Side-chain changes in a minibinder for sarcosine oxidase subunit gamma

The target is the gamma subunit of sarcosine oxidase from Alphaproteobacteria, and the binder is a helical protein of 64 residues. All structures and outcomes here come from computation, not from measurement.

Target sequence: MSDALFRNEPVSSTPYVADGVSISLAAPLKRYSLRARTAEALETVLNVKVPQKIGATEGGIACLGPDEWLLRTPAEAAMPTGAGLPVAITDISERSICLVLEGPRAAELLMTGCPLDLDNFAVGRATRTIYETVEIIIIREGADRFHVEVWRSFAAWLWTAFTAAASH

Starting design: DEEEKVEEVVERFGEYFYKEDIKLISQELLQDWIERVAKRYKLSKKAIIFLRKEFNKYFNKLLN

Backbone model:
Amino acid sequence: MSDALFRNEPVSSTPYVADGVSISLAAPLKRYSLRARTAEALETVLNVKVPQKIGATEGGIACLGPDEWLLRTPAEAAMPTGAGLPVAITDISERSICLVLEGPRAAELLMTGCPLDLDNFAVGRATRTIYETVEIIIIREGADRFHVEVWRSFAAWLWTAFTAAASH
Amino acid sequence: DEEEKVEEVVERFGEYFYKEDIKLISQELLQDWIERVAKRYKLSKKAIIFLRKEFNKYFNKLLN
Repeated sequence: MSDALFRNEPVSSTPYVADGVSISLAAPLKRYSLRARTAEALETVLNVKVPQKIGATEGGIACLGPDEWLLRTPAEAAMPTGAGLPVAITDISERSICLVLEGPRAAELLMTGCPLDLDNFAVGRATRTIYETVEIIIIREGADRFHVEVWRSFAAWLWTAFTAAASH
Repeated sequence: DEEEKVEEVVERFGEYFYKEDIKLISQELLQDWIERVAKRYKLSKKAIIFLRKEFNKYFNKLLN
């Protein structure tokens, strides 16, 4: 059943390539919303260092708010457990997809609908924001590469908006 | 109704930008964003002027 995921994705499995930017669907990921009162509790559960500053990322973990983190892991990775600690771990793998924007015009593409000055958005930074009226999470993976997390229900719309913007 | 749509635009903006990202907001991109959202909601020119004033007042207060 999991091997059929590409048939059921809300957007094309074929990249859209335009002058200076490409738009593609990322490989399937496991996604967990992590809520905790302290980063220390979360570090104990995950047995890794957890970013404490909002916007920081480390090892597949993004700090999105004072008590909220997003963990993304390869699809084959084991599910983390809270094991009696004061943390909430919610599997949200099936709620979102990731679009990858890559190329010298990737930041420009996002700025057609996001009011953040992404030229000053550091590599490794993540934030929950908006593209027009749609909530997204952007993660700058490299100078010319962004991951854009979006709820599946909005993914087709966002794909269409990105491809339209990329063509001009 | 238009007043309700205007309130929704303000609320959505407030939900999506933390204080840590406020200094990254470009005023030019914000005006472009307001125009795109206003077009989507079919807001009147009067409502667009109101939104621009509210957001400029908000950011002048926070950024100064």

The starting design lies across a target strand carrying R125, T127 and I130, and over two nearby loops, one around P115 and the other at E132 and T133. The binder's first helix contributes R12, and the loop after it presents Y16, F17 and Y18. Its short second helix sets D21 and L24 against target R125, while its third runs from L29, beside target P115, to Y41, beside target T133. Each step mutates the incumbent, the best design so far, and is judged against it.

1. W33F shrinks a third-helix tryptophan that rests on target P115, I130 and E132 and hydrogen-bonds to the E132 backbone. The substitution is predicted to reduce affinity sharply, and the variant cannot be placed on the target with confidence. Phenylalanine has a smaller ring and no NH donor, so it probably gives up both packing and the bond.

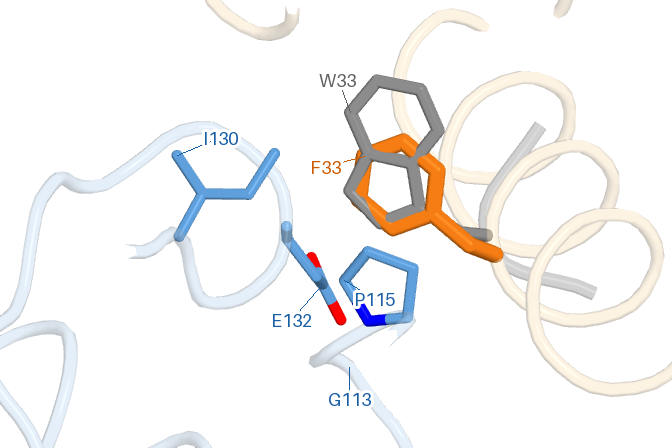
W33F beside target P115, I130 and E132, with the old side chain gray, the new one orange and target residues blue. Throughout, dashed lines are the polar contacts of just the one model drawn; only those that persist from model to model count as bonds in the text.

2. R12E reverses the charge of a first-helix residue that hydrogen-bonds to the backbone of target T133. With it applied, binding is expected to be much reduced. No reliable pose emerges. Glutamate cannot replace arginine as a hydrogen-bond donor, and it may also be repelled by target E132.

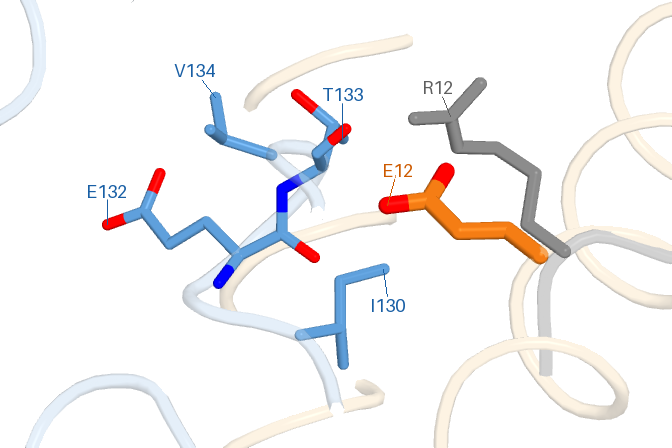
R12E laid onto the earlier design's pose, near target E132 and T133.

3. F13Y adds a hydroxyl to a first-helix ring with no steady target contact. Alongside it, L24I reshapes a second-helix leucine that touches target N120, F121 and R125 and shares a backbone hydrogen bond with D117. In the predictions, the pair appears to compromise binding severely, leaving the pose uncertain. Isoleucine's branch next to the backbone may fit poorly, but this step cannot separate the two mutations.

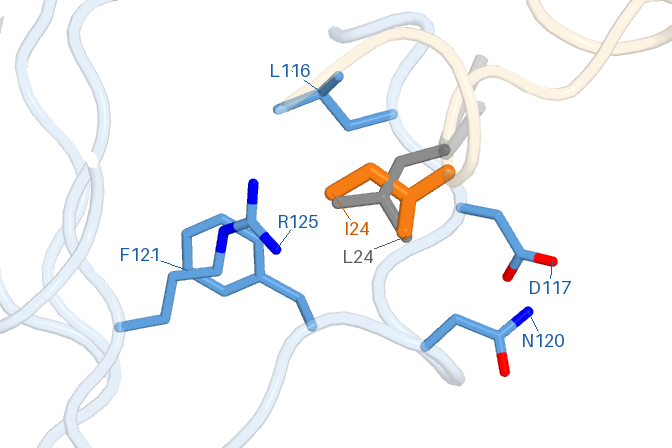
L24I among target D117, N120, F121 and R125.

4. Y41R replaces a third-helix tyrosine that leans on target T133. Relative to the incumbent, it gives a roughly equivalent predicted binder and is not kept. The arginine only grazes T133, while binder F13 gains contact with target I130 and binder R40 with target E132. The tyrosine ring seems dispensable.

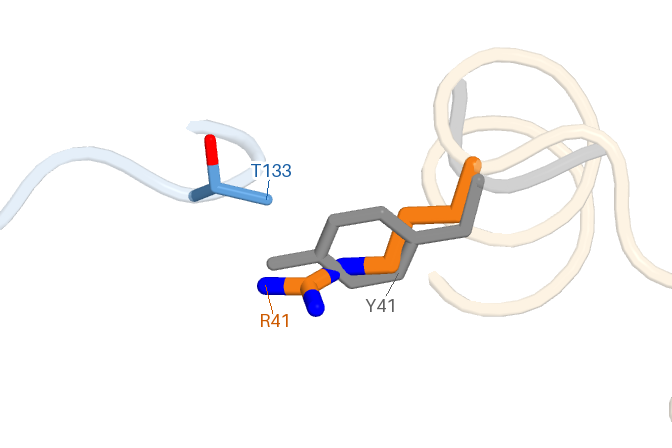
Y41R next to target T133.

5. R36E and R40K alter two third-helix arginines: R36 forms a salt bridge with target E132, and R40 hydrogen-bonds to target T133 and lies against W157. The substitutions reduce predicted affinity, and the variant has no well-defined placement. Facing E132 with another acid is a plausible cause, though the lysine may contribute.

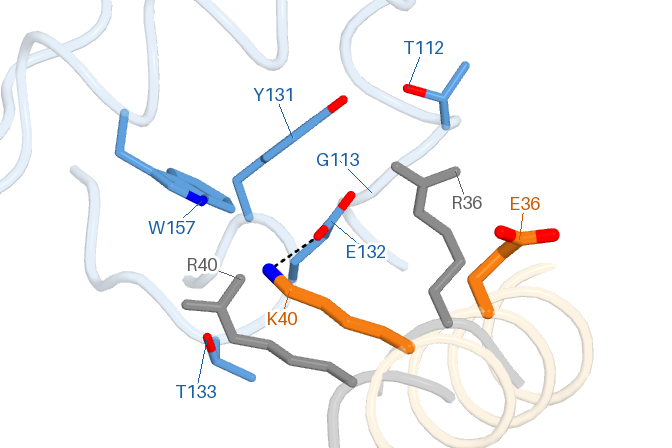
R36E and R40K near target E132, T133 and W157.

6. S26F enlarges a loop residue whose backbone bonds to that of target P115, and L29A trims a third-helix leucine touching target M111 and P115. With both applied, modelled binding falls steeply and no dependable pose remains. Crowding by the new ring, loss of the leucine's packing, or both could be responsible.

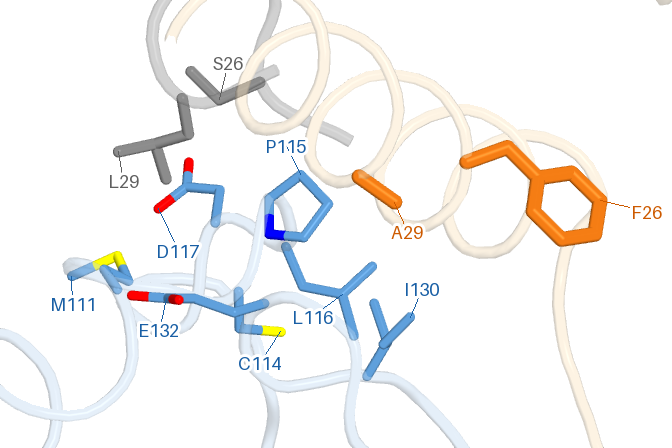
S26F and L29A laid onto the earlier design's pose, by target M111, P115 and D117.

7. D21L removes a second-helix carboxylate that forms a salt bridge with target R125 and a hydrogen bond with T127. By computation, it appears to compromise binding badly, and the complex is left unresolved. Leucine is similar in shape but can make neither interaction, which suggests that this part of the strand needs a polar partner.

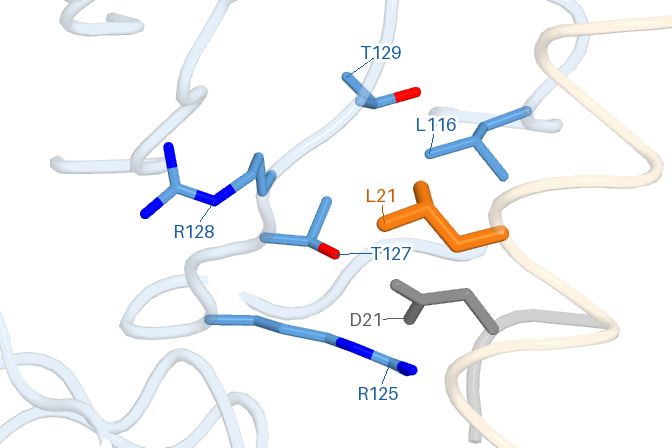
D21L laid onto the earlier design's pose, facing target R125 and T127.

8. L24A cuts back the leucine lying against target N120, F121 and R125. Compared with the incumbent, this makes a far poorer predicted binder, with no trustworthy pose. Alanine could still form the backbone bond to target D117, so the loss probably reflects missing side-chain packing.

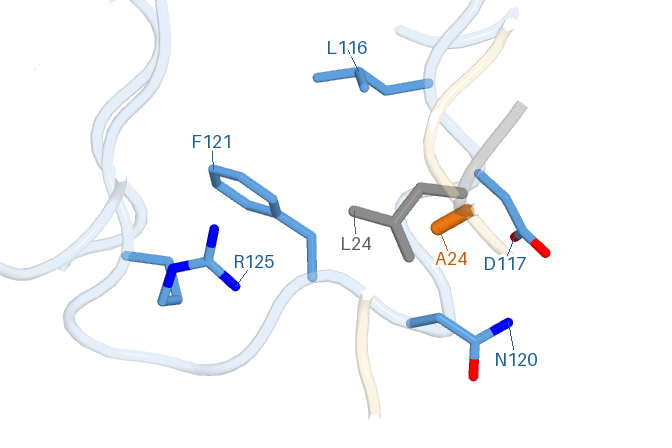
L24A with target D117, N120, F121 and R125.

9. L29E puts an acid where leucine meets target M111 and P115. The substitution greatly reduces computed affinity, and the binder's position becomes uncertain. A carboxylate is likely to be unwelcome near target D117 and the backbone carbonyls of this loop.

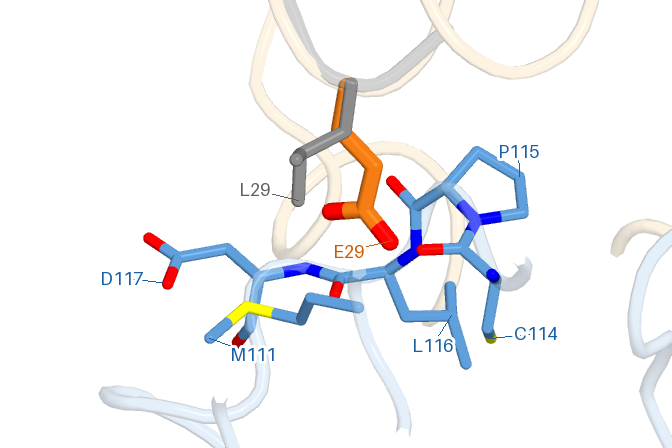
L29E laid onto the earlier design's pose, near target M111, P115 and D117.

10. Y16T puts a small polar residue in place of a loop tyrosine that touches target T129, I130 and E135. With it applied, binding is predicted to be enhanced, and the variant becomes the incumbent. T16 lies along target R128, T129 and I130. Binder F17 trades target P115 for T129, binder Y18 reaches target I54, and binder D21 loses its hydrogen bond to target T127. The smaller side chain may let the loop settle more comfortably on the strand.

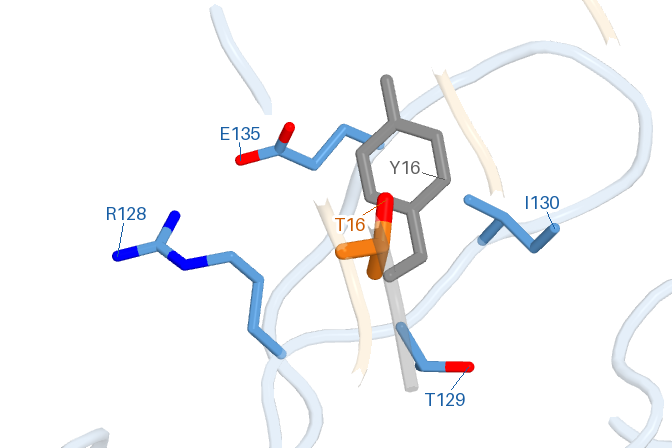
Y16T beside target R128, T129, I130 and E135.

11. L29R gives a long, positive side chain to the position touching target M111 and P115. In the predictions it appears to boost binding, and it is carried forward with Y16T. R29 keeps both contacts, adds target D117, and hydrogen-bonds to the backbones of M111, C114 and L116. Binder I25 now meets target P115 and L116, and F17 returns to P115 as binder S26 and L30 let go of it. Arginine's several donors probably suit the carbonyls here, which would also explain why glutamate fares poorly.

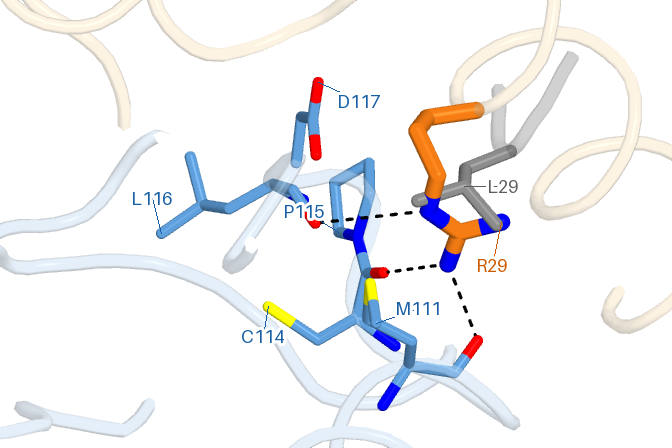
L29R with target M111, C114, P115, L116 and D117.

12. F17T removes a loop ring that covers target P115, T129 and I130, while R40G deletes a side chain that now pairs with target E132 and touches W157. Relative to the incumbent, the result is a much poorer predicted binder. Neither new residue holds a steady contact. Lost nonpolar packing, the lost salt bridge and glycine's tendency to loosen helices could each play a part.

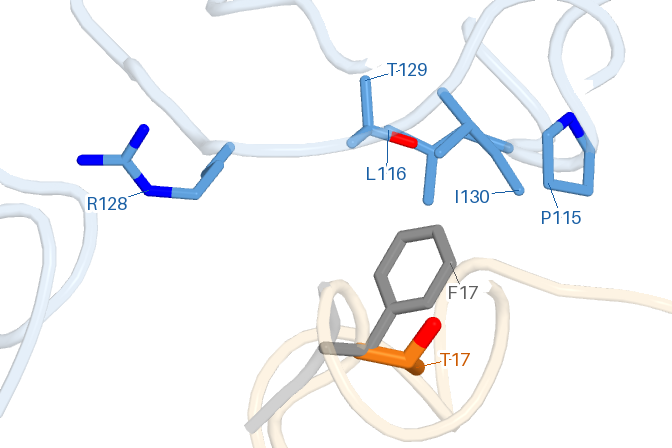
F17T near target P115, T129 and I130.

13. R29S shortens the arginine that bonds to the backbones of target M111, C114 and L116. The substitution reduces predicted affinity. S29 bonds to the backbone of target P115 and touches D117, which binder S26 also engages, but binder R36 loses its salt bridge to target E132. Serine seems to offer suitable polar chemistry with too little reach to replace arginine's network.

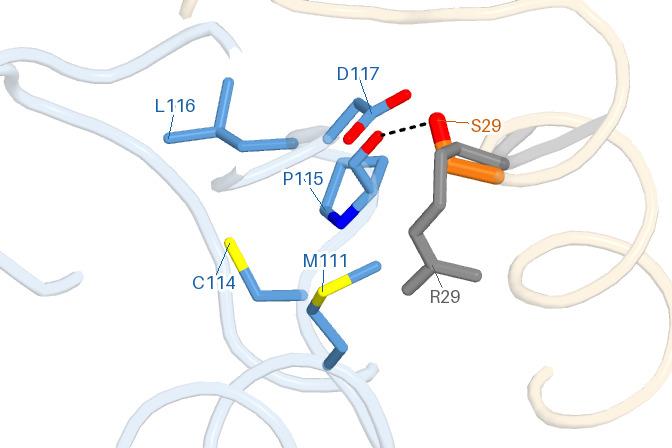
R29S beside target M111, P115 and D117.

14. F13Y returns, at a ring that only brushes target I130, together with Y18N, at a loop tyrosine resting on target I54, G65 and P66. With both applied, modelled binding is enhanced, and both join the incumbent. Y13 presses on target I130 and T133 and bonds to the T133 backbone. Binder N18 and D21 each bond to target T127, while T16 and F17 give up some strand contacts. The added hydrogen bonds may outweigh the lost packing, though neither mutation can be credited alone. The result also points to L24I as the likelier problem in step 3.

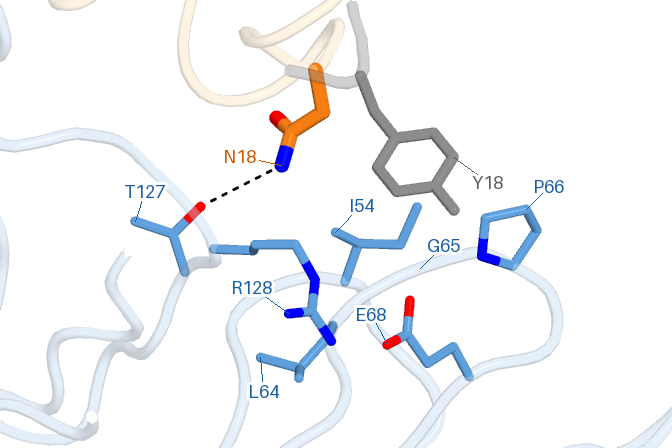
Y18N among target I54, G65, P66 and T127.

15. W33F is now tried on this incumbent, where the tryptophan covers target P115 and I130 and bonds to the E132 backbone. By computation, it appears to compromise binding severely. F33 touches all three residues but makes no hydrogen bond, and binder E20 and V37 lose contact with target I54 and T133, respectively. Since the ring contacts survive, the indole's NH and greater size are probably what matter.

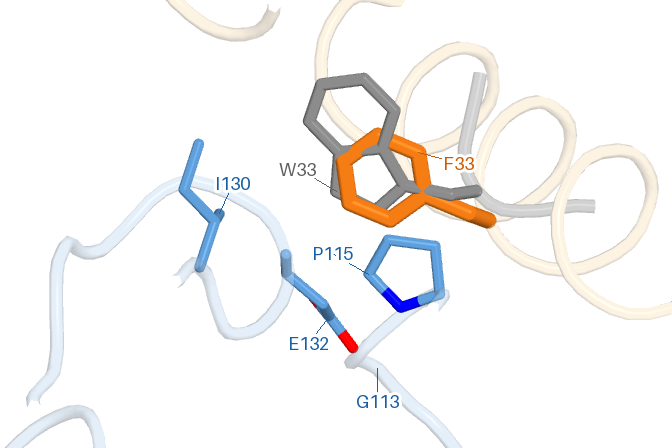
W33F against target G113, P115, I130 and E132.

16. V37N places an amide where a third-helix valine meets target T133. Against the incumbent, it makes a far poorer predicted binder, without a convincing pose. Asparagine may be shielded from water here without finding a hydrogen-bond partner in return.

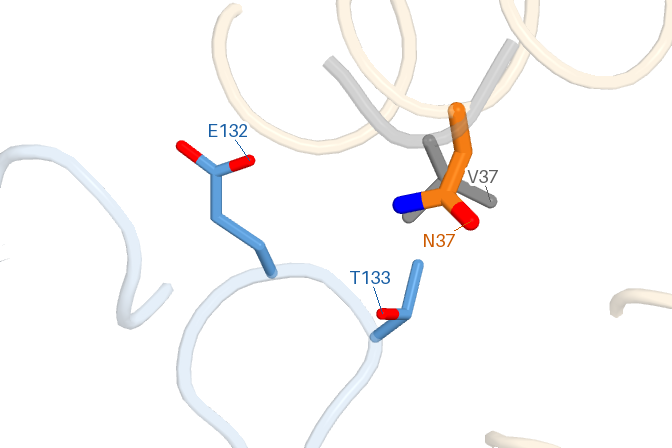
V37N near target E132 and T133.

17. R29Y swaps in an aromatic ring for the arginine, which now bonds to the backbones of target M111, C114 and P115. The substitution is expected to reduce affinity greatly, and no settled placement is found. A rigid ring with one hydroxyl probably cannot reach several carbonyls and may crowd the loop.

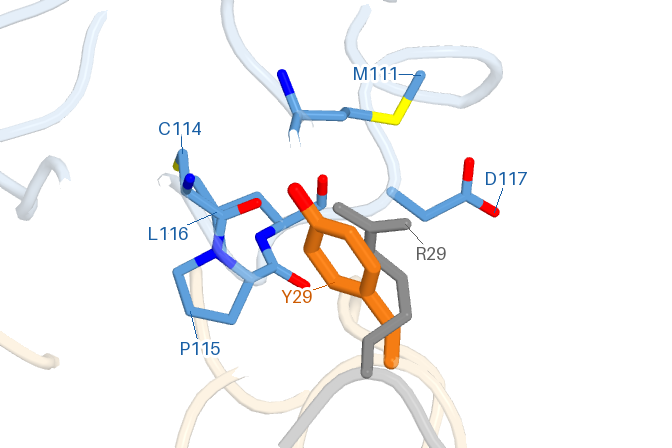
R29Y laid onto the earlier design's pose, by target M111, C114 and P115.

18. L24V shortens the leucine that now nestles against target L116, N120 and F121 and retains its backbone bond to D117. With it applied, predicted binding is much reduced and the pose is unreliable. Together with the alanine and isoleucine variants, this suggests that the site depends on leucine's reach and branching as well as its hydrophobicity.

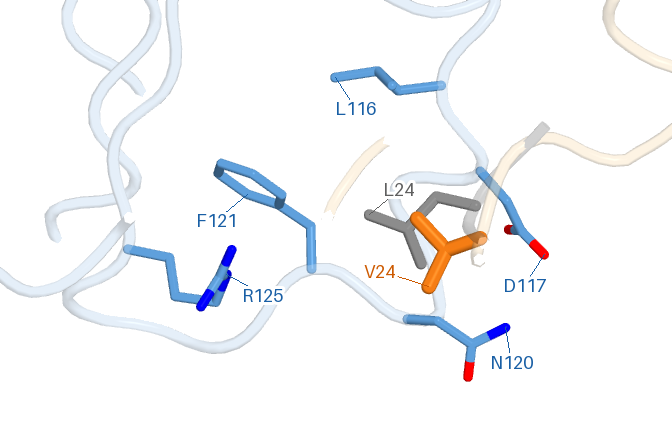
L24V among target L116, D117, N120 and F121.

19. R29I puts a branched hydrocarbon in place of the arginine bonded to target M111, C114 and P115. In the predictions it appears to weaken binding drastically, leaving no clear binding mode. Isoleucine's side chain cannot donate hydrogen bonds. Because the starting leucine does support a pose, branching next to the helix backbone may be a further cost.

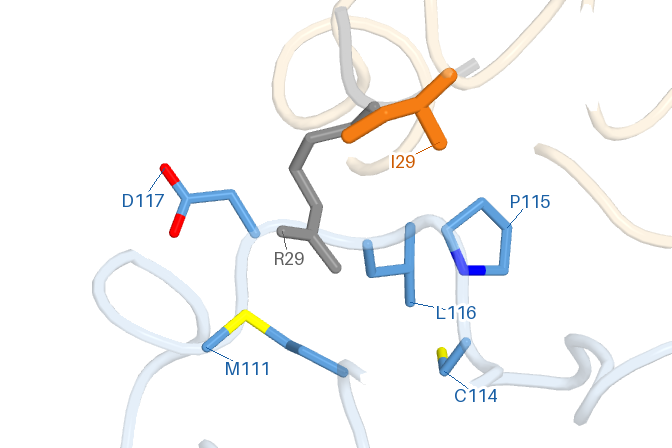
R29I with target M111, C114, P115 and D117.

The best design overall carries F13Y, Y16T, Y18N and L29R. It is predicted to bind far better than the start, and its interface is modelled with confidence.

Final design: DEEEKVEEVVERYGETFNKEDIKLISQERLQDWIERVAKRYKLSKKAIIFLRKEFNKYFNKLLN

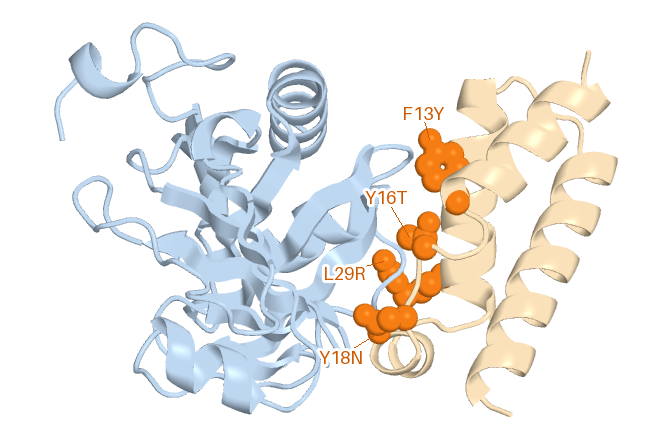
The whole final complex, with the target pale blue, the binder pale orange and the side chains that differ from the start as orange spheres.

The predictions favor a binder that covers the target's nonpolar P115 and I130 while hydrogen-bonding to the backbone around them. Binder W33 does both, as does Y13, and F17 and I25 add packing. Position 29 does best with arginine, whose long side chain offers several donors to the target backbone from M111 to P115. Position 24 favors leucine against target L116, N120 and F121, and position 37 favors nonpolar valine over asparagine beside target T133.

Along the target strand, the preferred binder residues are small and polar: aspartate at 21 for target R125 and T127, threonine at 16, and asparagine at 18, tested only together with Y13. The binder's arginines at 12, 36 and 40 appear worth keeping around target E132 and T133, whereas position 41 accepts either tyrosine or arginine. The predictions argue against acids at 12 or 29, and probably at 36, against trading D21 or R29 for a hydrophobic residue, and against even conservative-looking replacements of L24 and W33.